Researcher: The target is a DUF3606 domain-containing protein from Variovorax: MPQNQASSQAESIDVSSTRAVEDLARRFDATPEQIREAVKAVGSRVADVELHLKGTRSASNEQRVDSSP

The starting antibody Fv, numbered sequentially along each chain, is: VH: QVQLVQSGAEVKKPGSSVKVSCKASGGSLSNVYIHWVRQAPGQGLEWMGIILTAIGTIYYNQRFKGRVTITADESTSTAYMELSSLRSEDTAVYYCARSDDSISTSFVADVWGQGTLVTVSS VL: DIVMTQTPLSLSVTPGQPASISCRSSQSLLLSSGNNYLHWYLQKPGQSPQLLIYEASNRFSGVPDRFSGSGSGTDFTLKISRVEAEDVGVYYCMQTFELAFTFGQGTKLEIK

Co-folded model of the target and the binder:
Amino acid sequence: MPQNQASSQAESIDVSSTRAVEDLARRFDATPEQIREAVKAVGSRVADVELHLKGTRSASNEQRVDSSP
Amino acid sequence: QVQLVQSGAEVKKPGSSVKVSCKASGGSLSNVYIHWVRQAPGQGLEWMGIILTAIGTIYYNQRFKGRVTITADESTSTAYMELSSLRSEDTAVYYCARSDDSISTSFVADVWGQGTLVTVSS
Amino acid sequence: DIVMTQTPLSLSVTPGQPASISCRSSQSLLLSSGNNYLHWYLQKPGQSPQLLIYEASNRFSGVPDRFSGSGSGTDFTLKISRVEAEDVGVYYCMQTFELAFTFGQGTKLEIK
Repeated sequence: MPQNQASSQAESIDVSSTRAVEDLARRFDATPEQIREAVKAVGSRVADVELHLKGTRSASNEQRVDSSP
Repeated sequence: QVQLVQSGAEVKKPGSSVKVSCKASGGSLSNVYIHWVRQAPGQGLEWMGIILTAIGTIYYNQRFKGRVTITADESTSTAYMELSSLRSEDTAVYYCARSDDSISTSFVADVWGQGTLVTVSS
Repeated sequence: DIVMTQTPLSLSVTPGQPASISCRSSQSLLLSSGNNYLHWYLQKPGQSPQLLIYEASNRFSGVPDRFSGSGSGTDFTLKISRVEAEDVGVYYCMQTFELAFTFGQGTKLEIK
């Protein structure tokens, strides 16, 4: 069933699980370090983490010359 | 079933500000995202920003560069968008739209408000 | 910003005939997980936009099965197998892959 049919709680990441962090990093085309930083900033709700990653990429593009996250 | 009910139409002078409200009924704004989107007469849709209501994190379209302020009040289930320094080209219908990640984590907006016409007369 | 280009911008269709609308993005909307962050909306005359298809190919609840979405990466298509009078309006694609989120220009569908 698609996730949009679930009646349960929104998806969360267990940041203590190396496998979970690596899986989410692959899912969102990010690094494990970016996932851990996002969780510190916005909590463990996966959608919040993803939006944070999009915001970080957008800010980096606006900087133009700085290549580091 | 959740509905988003927006405040009524407004007529504003250039240089002033407008604040549009968006109230959720039949549900809450807890743990949802609220987009703001506008549509000038006869034109397409333009995304303005998104708020994560639970923690108040906001991302703006840089096109509006400090003229837009988006807020939410979970206790009243109401989101707000304020646009300042109004110009005639800001005449548009302003929509709020909800994204709920229990349906999809792609930030797709599935419930839209009825729209609020803001007319900026020169 | 990701530029979303729709073709055609206007479409006139005899009732009962199929319709096809293309949406191209200036960069890929595909995550490594296999999800395309491309969505389709219909705005009927005088109404707010309504969701039809999310993530390229998933029909939203209550949307008739004559609507289907396909494509991946940068090229996406919305198809209506048999157009009905109630399908009149403007169709928009939208990407949510990268901030700022952006829409295509819209495709106006009319009945001839």

Modeller: All structures and binding effects discussed here are computed, not measured.

Researcher: What does VH I50Y, in CDR-H2, do?

Modeller: Predicted binding is sharply reduced from the starting baseline. VH I50 rests against target L51, pairing two aliphatic side chains. The mutant has no reliable bound structure, so it is only an inference that the larger, more polar tyrosine fits this spot poorly. Isoleucine stays.

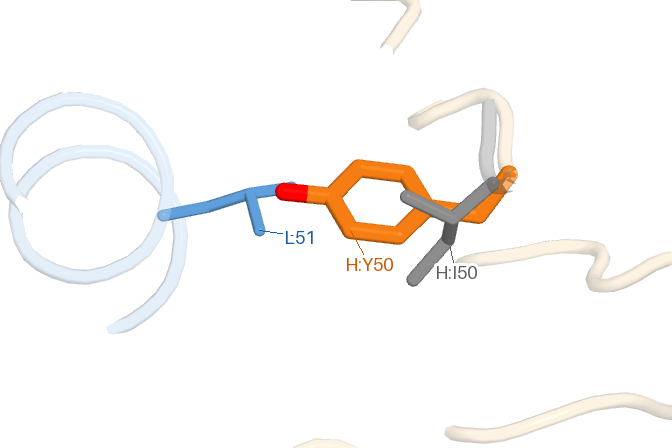
VH I50Y is overlaid on the baseline pose near target L51, with the old side chain gray, the new one orange and the target blue. Each close-up shows one of several predicted models, with close polar atoms joined by dashes; a bond that most other predictions lack is treated as absent in the text.

Researcher: And VL T96I, in CDR-L3?

Modeller: Predicted binding is essentially unchanged, and the substitution is not kept. Both residues hydrogen-bond to target K54 through their backbone, which may be why the side chain matters little. Two other backbone bonds disappear without evident cost, from VH N31 to target R45 and from VL F97 to target K54.

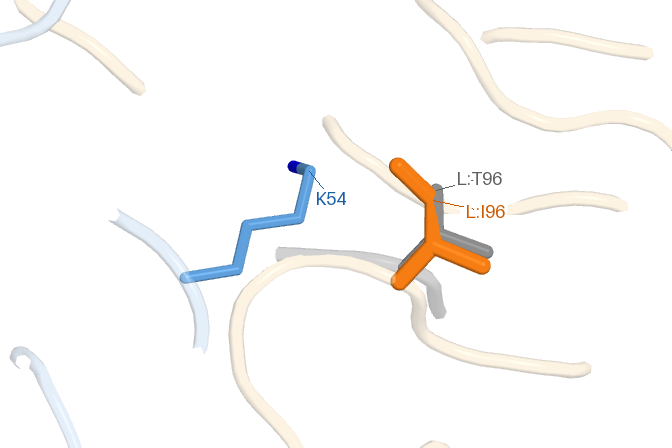
VL T96I is shown beside target K54.

Researcher: How about VH L29F/S102N, in CDR-H1 and CDR-H3, with VL L31F in CDR-L1?

Modeller: That mutant scores below the baseline and is set aside. Beforehand, VH L29 has no stable target contact, VH S102 grazes target S8, and VL L31 lies against target F28. The mutant cannot be placed with confidence, and the loss cannot be assigned to any one substitution.

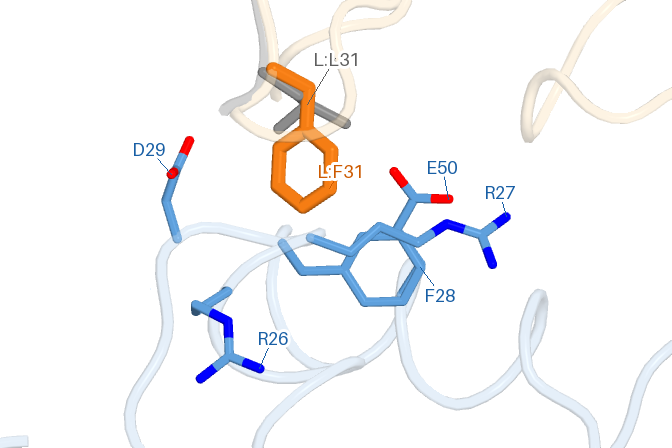
VL L31F is overlaid on the baseline pose near target R27, F28 and D29.

Researcher: What happens with VH S102Q alone?

Modeller: Predicted affinity stays about level, so serine remains. The longer glutamine reaches target Q9 and A10, and VH Q62 picks up a contact with target Q63. Extra contact with this part of the target seems to add little.

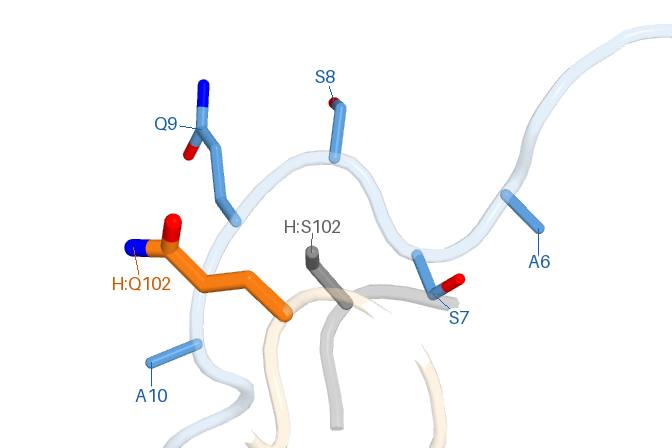
VH S102Q appears alongside target S8, Q9 and A10.

Researcher: What about VL Y37P, in CDR-L1?

Modeller: Predicted affinity decreases, and tyrosine is retained. VL Y37 hydrogen-bonds to target E50 and leans on both E50 and K54. Proline has neither the hydroxyl nor the aromatic ring, and it constrains the backbone. Any of these could matter, but the mutant's binding geometry is too uncertain to tell.

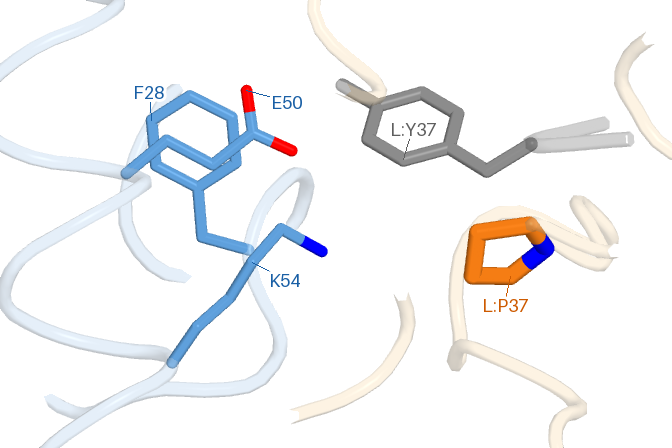
VL Y37P is drawn with target F28, E50 and K54.

Researcher: How does VL L31S compare?

Modeller: It scores about the same as the baseline and is not adopted. Serine gives up leucine's hydrophobic contact with target F28. Hydrogen bonds from VL S32 to target D29 and from VL T96 to target K54 also vanish, suggesting that these contacts are dispensable in this setting.

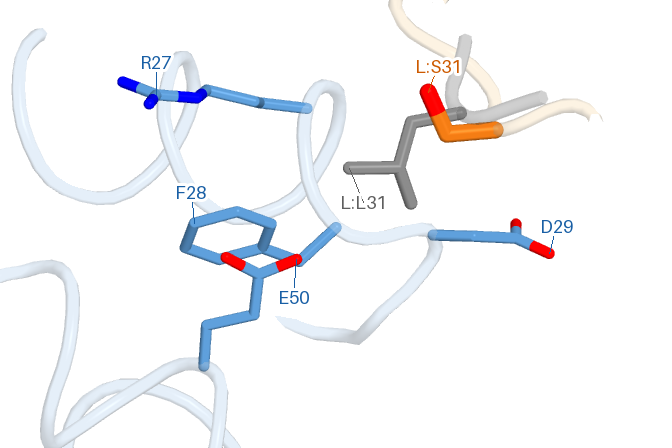
VL L31S is shown near target R27, F28 and D29.

Researcher: And VH T57K, in CDR-H2?

Modeller: Predicted binding is greatly improved, and this mutant becomes the baseline. The local contacts do not explain it: threonine only brushes target V42, and lysine only brushes target V42, S67 and S68. Elsewhere, VH Y59 and VH Q62 gain hydrogen bonds to the backbone of target H52 and Q63, respectively, and VL L31 meets target R27. The benefit may therefore be indirect.

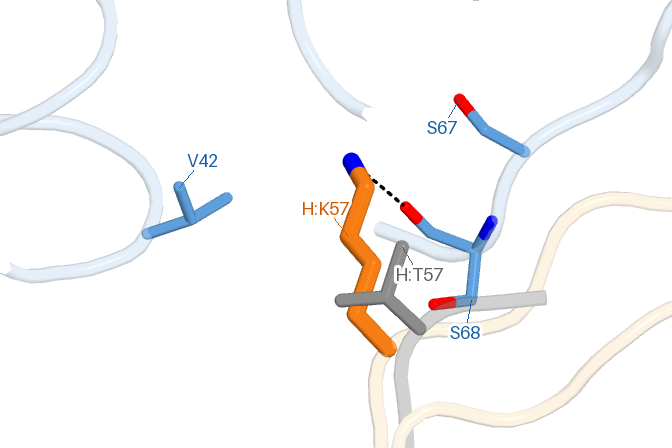
VH T57K appears with target V42, S67 and S68.

Researcher: What comes of VH Y33W/S102Q with VL L99Q, in CDR-H1, CDR-H3 and CDR-L3?

Modeller: The mutant scores far below the new baseline and is dropped. VH Y33 hydrogen-bonds to target R45 and to both the side chain and backbone of target D48. Tryptophan keeps the D48 side-chain bond and the packing against target A47 and L51, but loses the other bonds. Glutamine at VL 99 trades hydrophobic contact with target L51 for a bond to its backbone, while VH Q102 bonds to target Q9. VH S102Q alone is neutral on the earlier baseline, so suspicion falls on the other two substitutions.

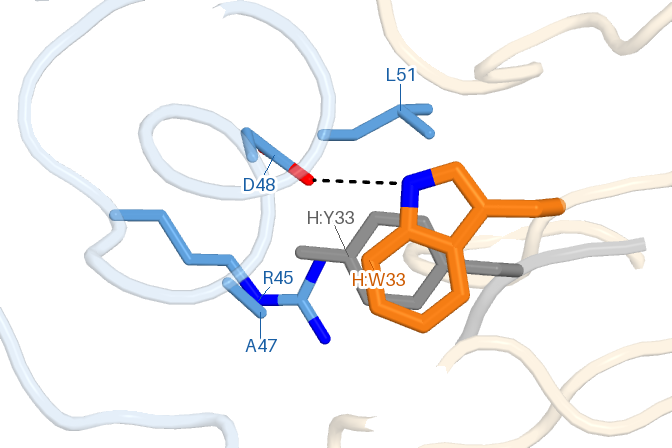
VH Y33W is drawn among target R45, A47, D48 and L51.

Researcher: How about VH Y59P/S102G with VL F97W, spanning CDR-H2, CDR-H3 and CDR-L3?

Modeller: Predicted affinity decreases steeply, so none is kept. VH Y59 covers target L51, G55, V65 and S67 and bonds to the backbone of target H52, whereas proline retains only the L51 contact. VH G102 has a looser hold on target Q9 than serine does, and VL W97 adds contacts with target R57. The binder also shifts, and VH L52 loses its packing on target D48 and L51. Removing the broad tyrosine ring is a plausible cause, though it is not isolated.

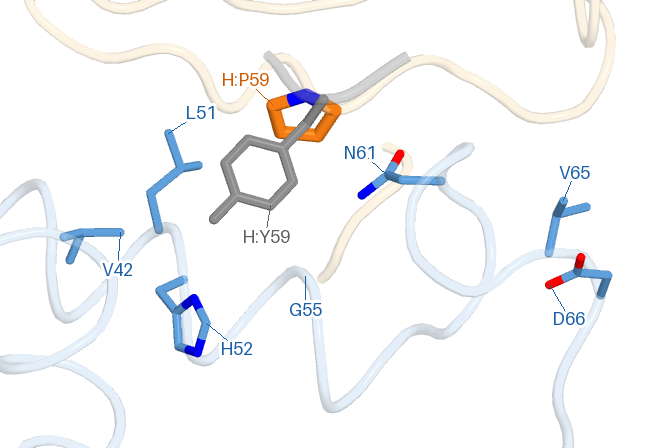
VH Y59P is shown with target L51, H52, G55 and V65.

Researcher: What does VH F107W do in CDR-H3?

Modeller: It leaves predicted binding practically unchanged, and the baseline stands. Both rings sit against target A47, E50, L51 and K54, though VL T96 loses its backbone bond to target K54. The site appears to accept a larger ring without rewarding it.

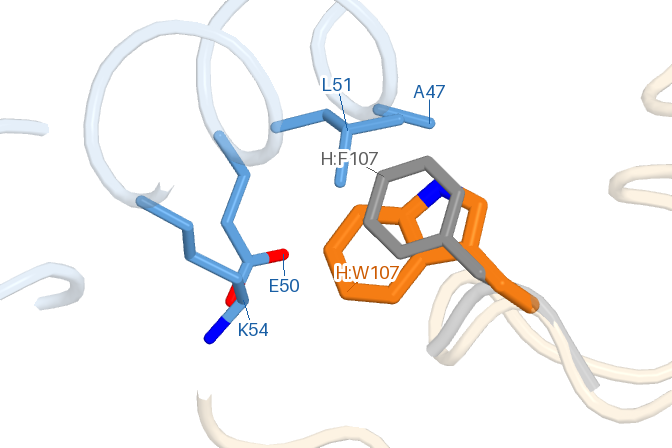
VH F107W appears among target A47, E50, L51 and K54.

Researcher: And VH Y33M/Y59R together with VL S32R, in CDR-L1?

Modeller: Predicted binding is strongly reduced, and the mutant is discarded. It replaces two tyrosines that combine hydrogen bonding with packing on target L51, plus a serine that bonds to target D29. Arginine might seem a good partner for that aspartate, but no dependable complex emerges to show a salt bridge or separate the effects.

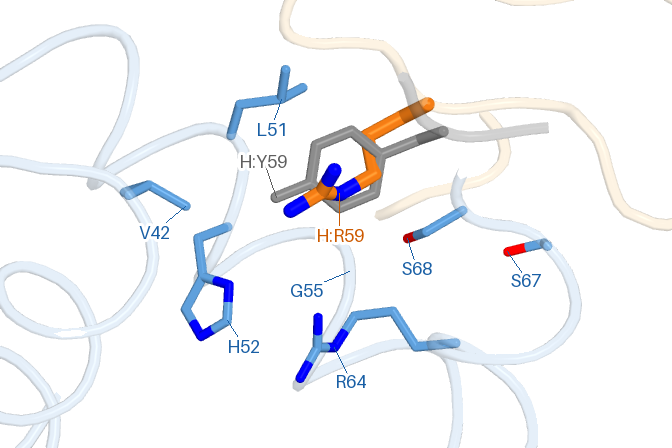
VH Y59R is drawn near target L51, H52, G55 and R64.

Researcher: How does VH T105D, in CDR-H3, fare with VL S33G/L99H, in CDR-L1 and CDR-L3?

Modeller: It scores below the baseline and is not carried forward. Aspartate turns threonine's hydrogen bond with target R27 into a salt bridge, but also sits near the negative charge of target E50, which may cancel the benefit. Glycine loses most of serine's contact with target R27, while histidine keeps leucine's packing on target L51 and K54. VH Y33 also loses packing on target R45 and A47, so several causes are possible.

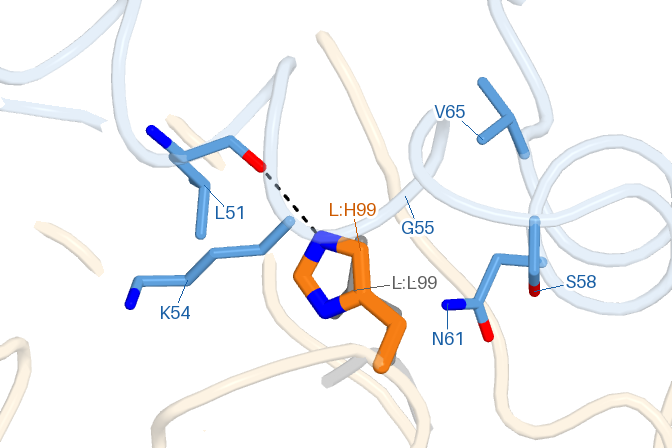
VL L99H is shown beside target L51, K54 and G55.

Researcher: What about VH Y33H/Y59N with VL Y37R?

Modeller: There is a large decrease in predicted affinity, so all three tyrosines stay. In the baseline they hydrogen-bond to target R45, D48, E50 and the H52 backbone. The replacements can form hydrogen bonds too, so shape and reach may matter as well as polarity, but there is no trustworthy pose to confirm that.

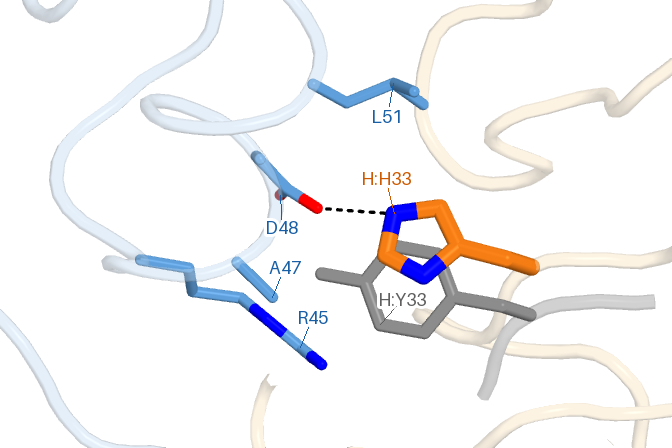
VH Y33H appears with target R45, A47, D48 and L51.

Researcher: And VH F107H?

Modeller: Predicted affinity increases, and the substitution joins VH T57K in the baseline. Histidine still lies against target E50, L51 and K54, and adds hydrogen bonds to target K54 and the backbone of target A47. Neighboring VH S106 gains a backbone bond to target K54, although VH Y33 and VH Y59 each lose some packing. Since tryptophan changes little, this partly charged site seems to reward well-placed polar atoms more than ring size.

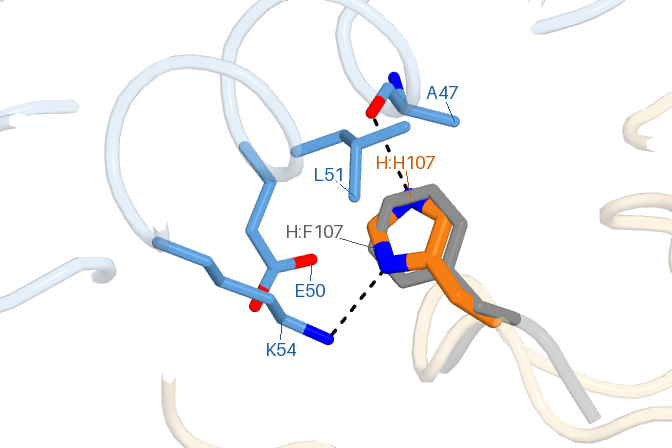
VH F107H is drawn among target A47, E50, L51 and K54.

Researcher: What happens with VL S32M/Y37W/L99Y?

Modeller: This mutant scores far below the baseline, which stays in place. The original residues supply hydrogen bonds to target D29 and E50 and packing around target L51, K54 and G55. Every replacement is bulkier, so crowding is a reasonable guess, but the bound arrangement is unresolved.

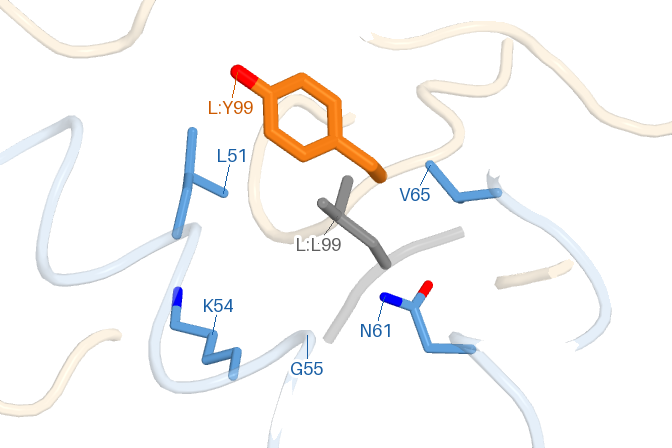
VL L99Y is shown near target L51, K54, G55 and V65.

Researcher: How about VH Y33R by itself?

Modeller: Predicted binding is reduced, and tyrosine remains. Arginine forms a salt bridge with target D48 and still touches target A47. However, it loses the packing on target L51 and puts a positive charge beside target R45, where tyrosine makes a hydrogen bond. A neutral side chain probably suits this pair of opposite charges better.

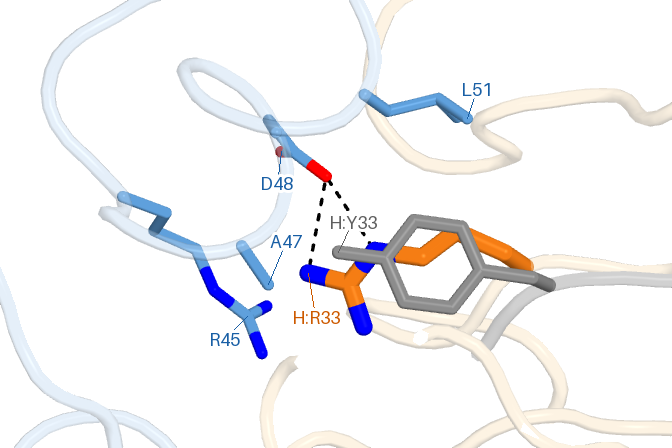
VH Y33R appears beside target R45, A47, D48 and L51.

Researcher: And VH L52A, in CDR-H2, with VL L30M/S32G, in CDR-L1?

Modeller: The mutant scores above the baseline, and all three substitutions are kept. Alanine gives up most of leucine's contact with target D48 and L51, while VH I55 gains contact with target D48. Methionine loses a glancing contact with target D29. Glycine exchanges serine's bonds to target D29 for a backbone-to-backbone bond with target R27. VH T105 also regains its bond to target R27, though VH K57, Y59 and Q62 each lose a hydrogen bond. The smaller residues may let the loops settle differently, but no single substitution can take the credit.

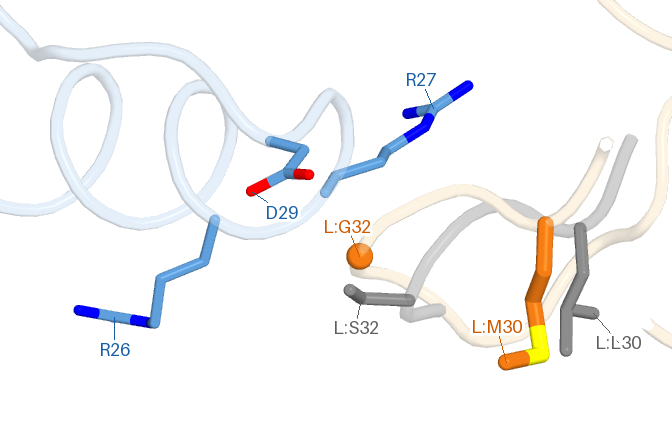
VL L30M/S32G is drawn with target R26, R27 and D29.

Researcher: Which design is best overall?

Modeller: The one carrying VH L52A/T57K/F107H and VL L30M/S32G. It scores far above the start, with a confidently predicted interface. Its sequence is: VH: QVQLVQSGAEVKKPGSSVKVSCKASGGSLSNVYIHWVRQAPGQGLEWMGIIATAIGKIYYNQRFKGRVTITADESTSTAYMELSSLRSEDTAVYYCARSDDSISTSHVADVWGQGTLVTVSS VL: DIVMTQTPLSLSVTPGQPASISCRSSQSLMLGSGNNYLHWYLQKPGQSPQLLIYEASNRFSGVPDRFSGSGSGTDFTLKISRVEAEDVGVYYCMQTFELAFTFGQGTKLEIK

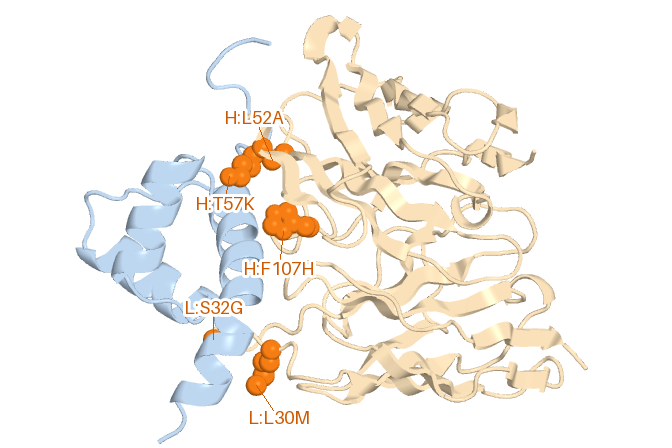
The whole final complex has the target in pale blue, the binder in pale orange and the side chains that differ from the start as orange spheres.

Researcher: So what does this target want from a binder?

Modeller: The predictions favor packing combined with hydrogen bonds along the mostly helical stretch from target R45 to S58. Tyrosine suits VH 33, facing target R45, D48 and L51, and VL 37, facing target E50 and K54. Isoleucine suits VH 50 against target L51, and at VH 107 a compact, hydrogen-bonding histidine does better than larger rings. VH Y59 and VL L99 also cover target L51 and look worth keeping, though that evidence comes from combined substitutions. VH D101 supplies a salt bridge to target R45, but its contribution is untested.

Around this core, the predictions favor lysine at VH 57, for unclear reasons, and small residues at VH 52 and VL 32 as a set with VL M30. They disfavor tyrosine at VH 50, proline at VL 37 and enlarging several VL contact residues at once. They also suggest caution with new salt bridges that bring a like charge close to target R45 or E50.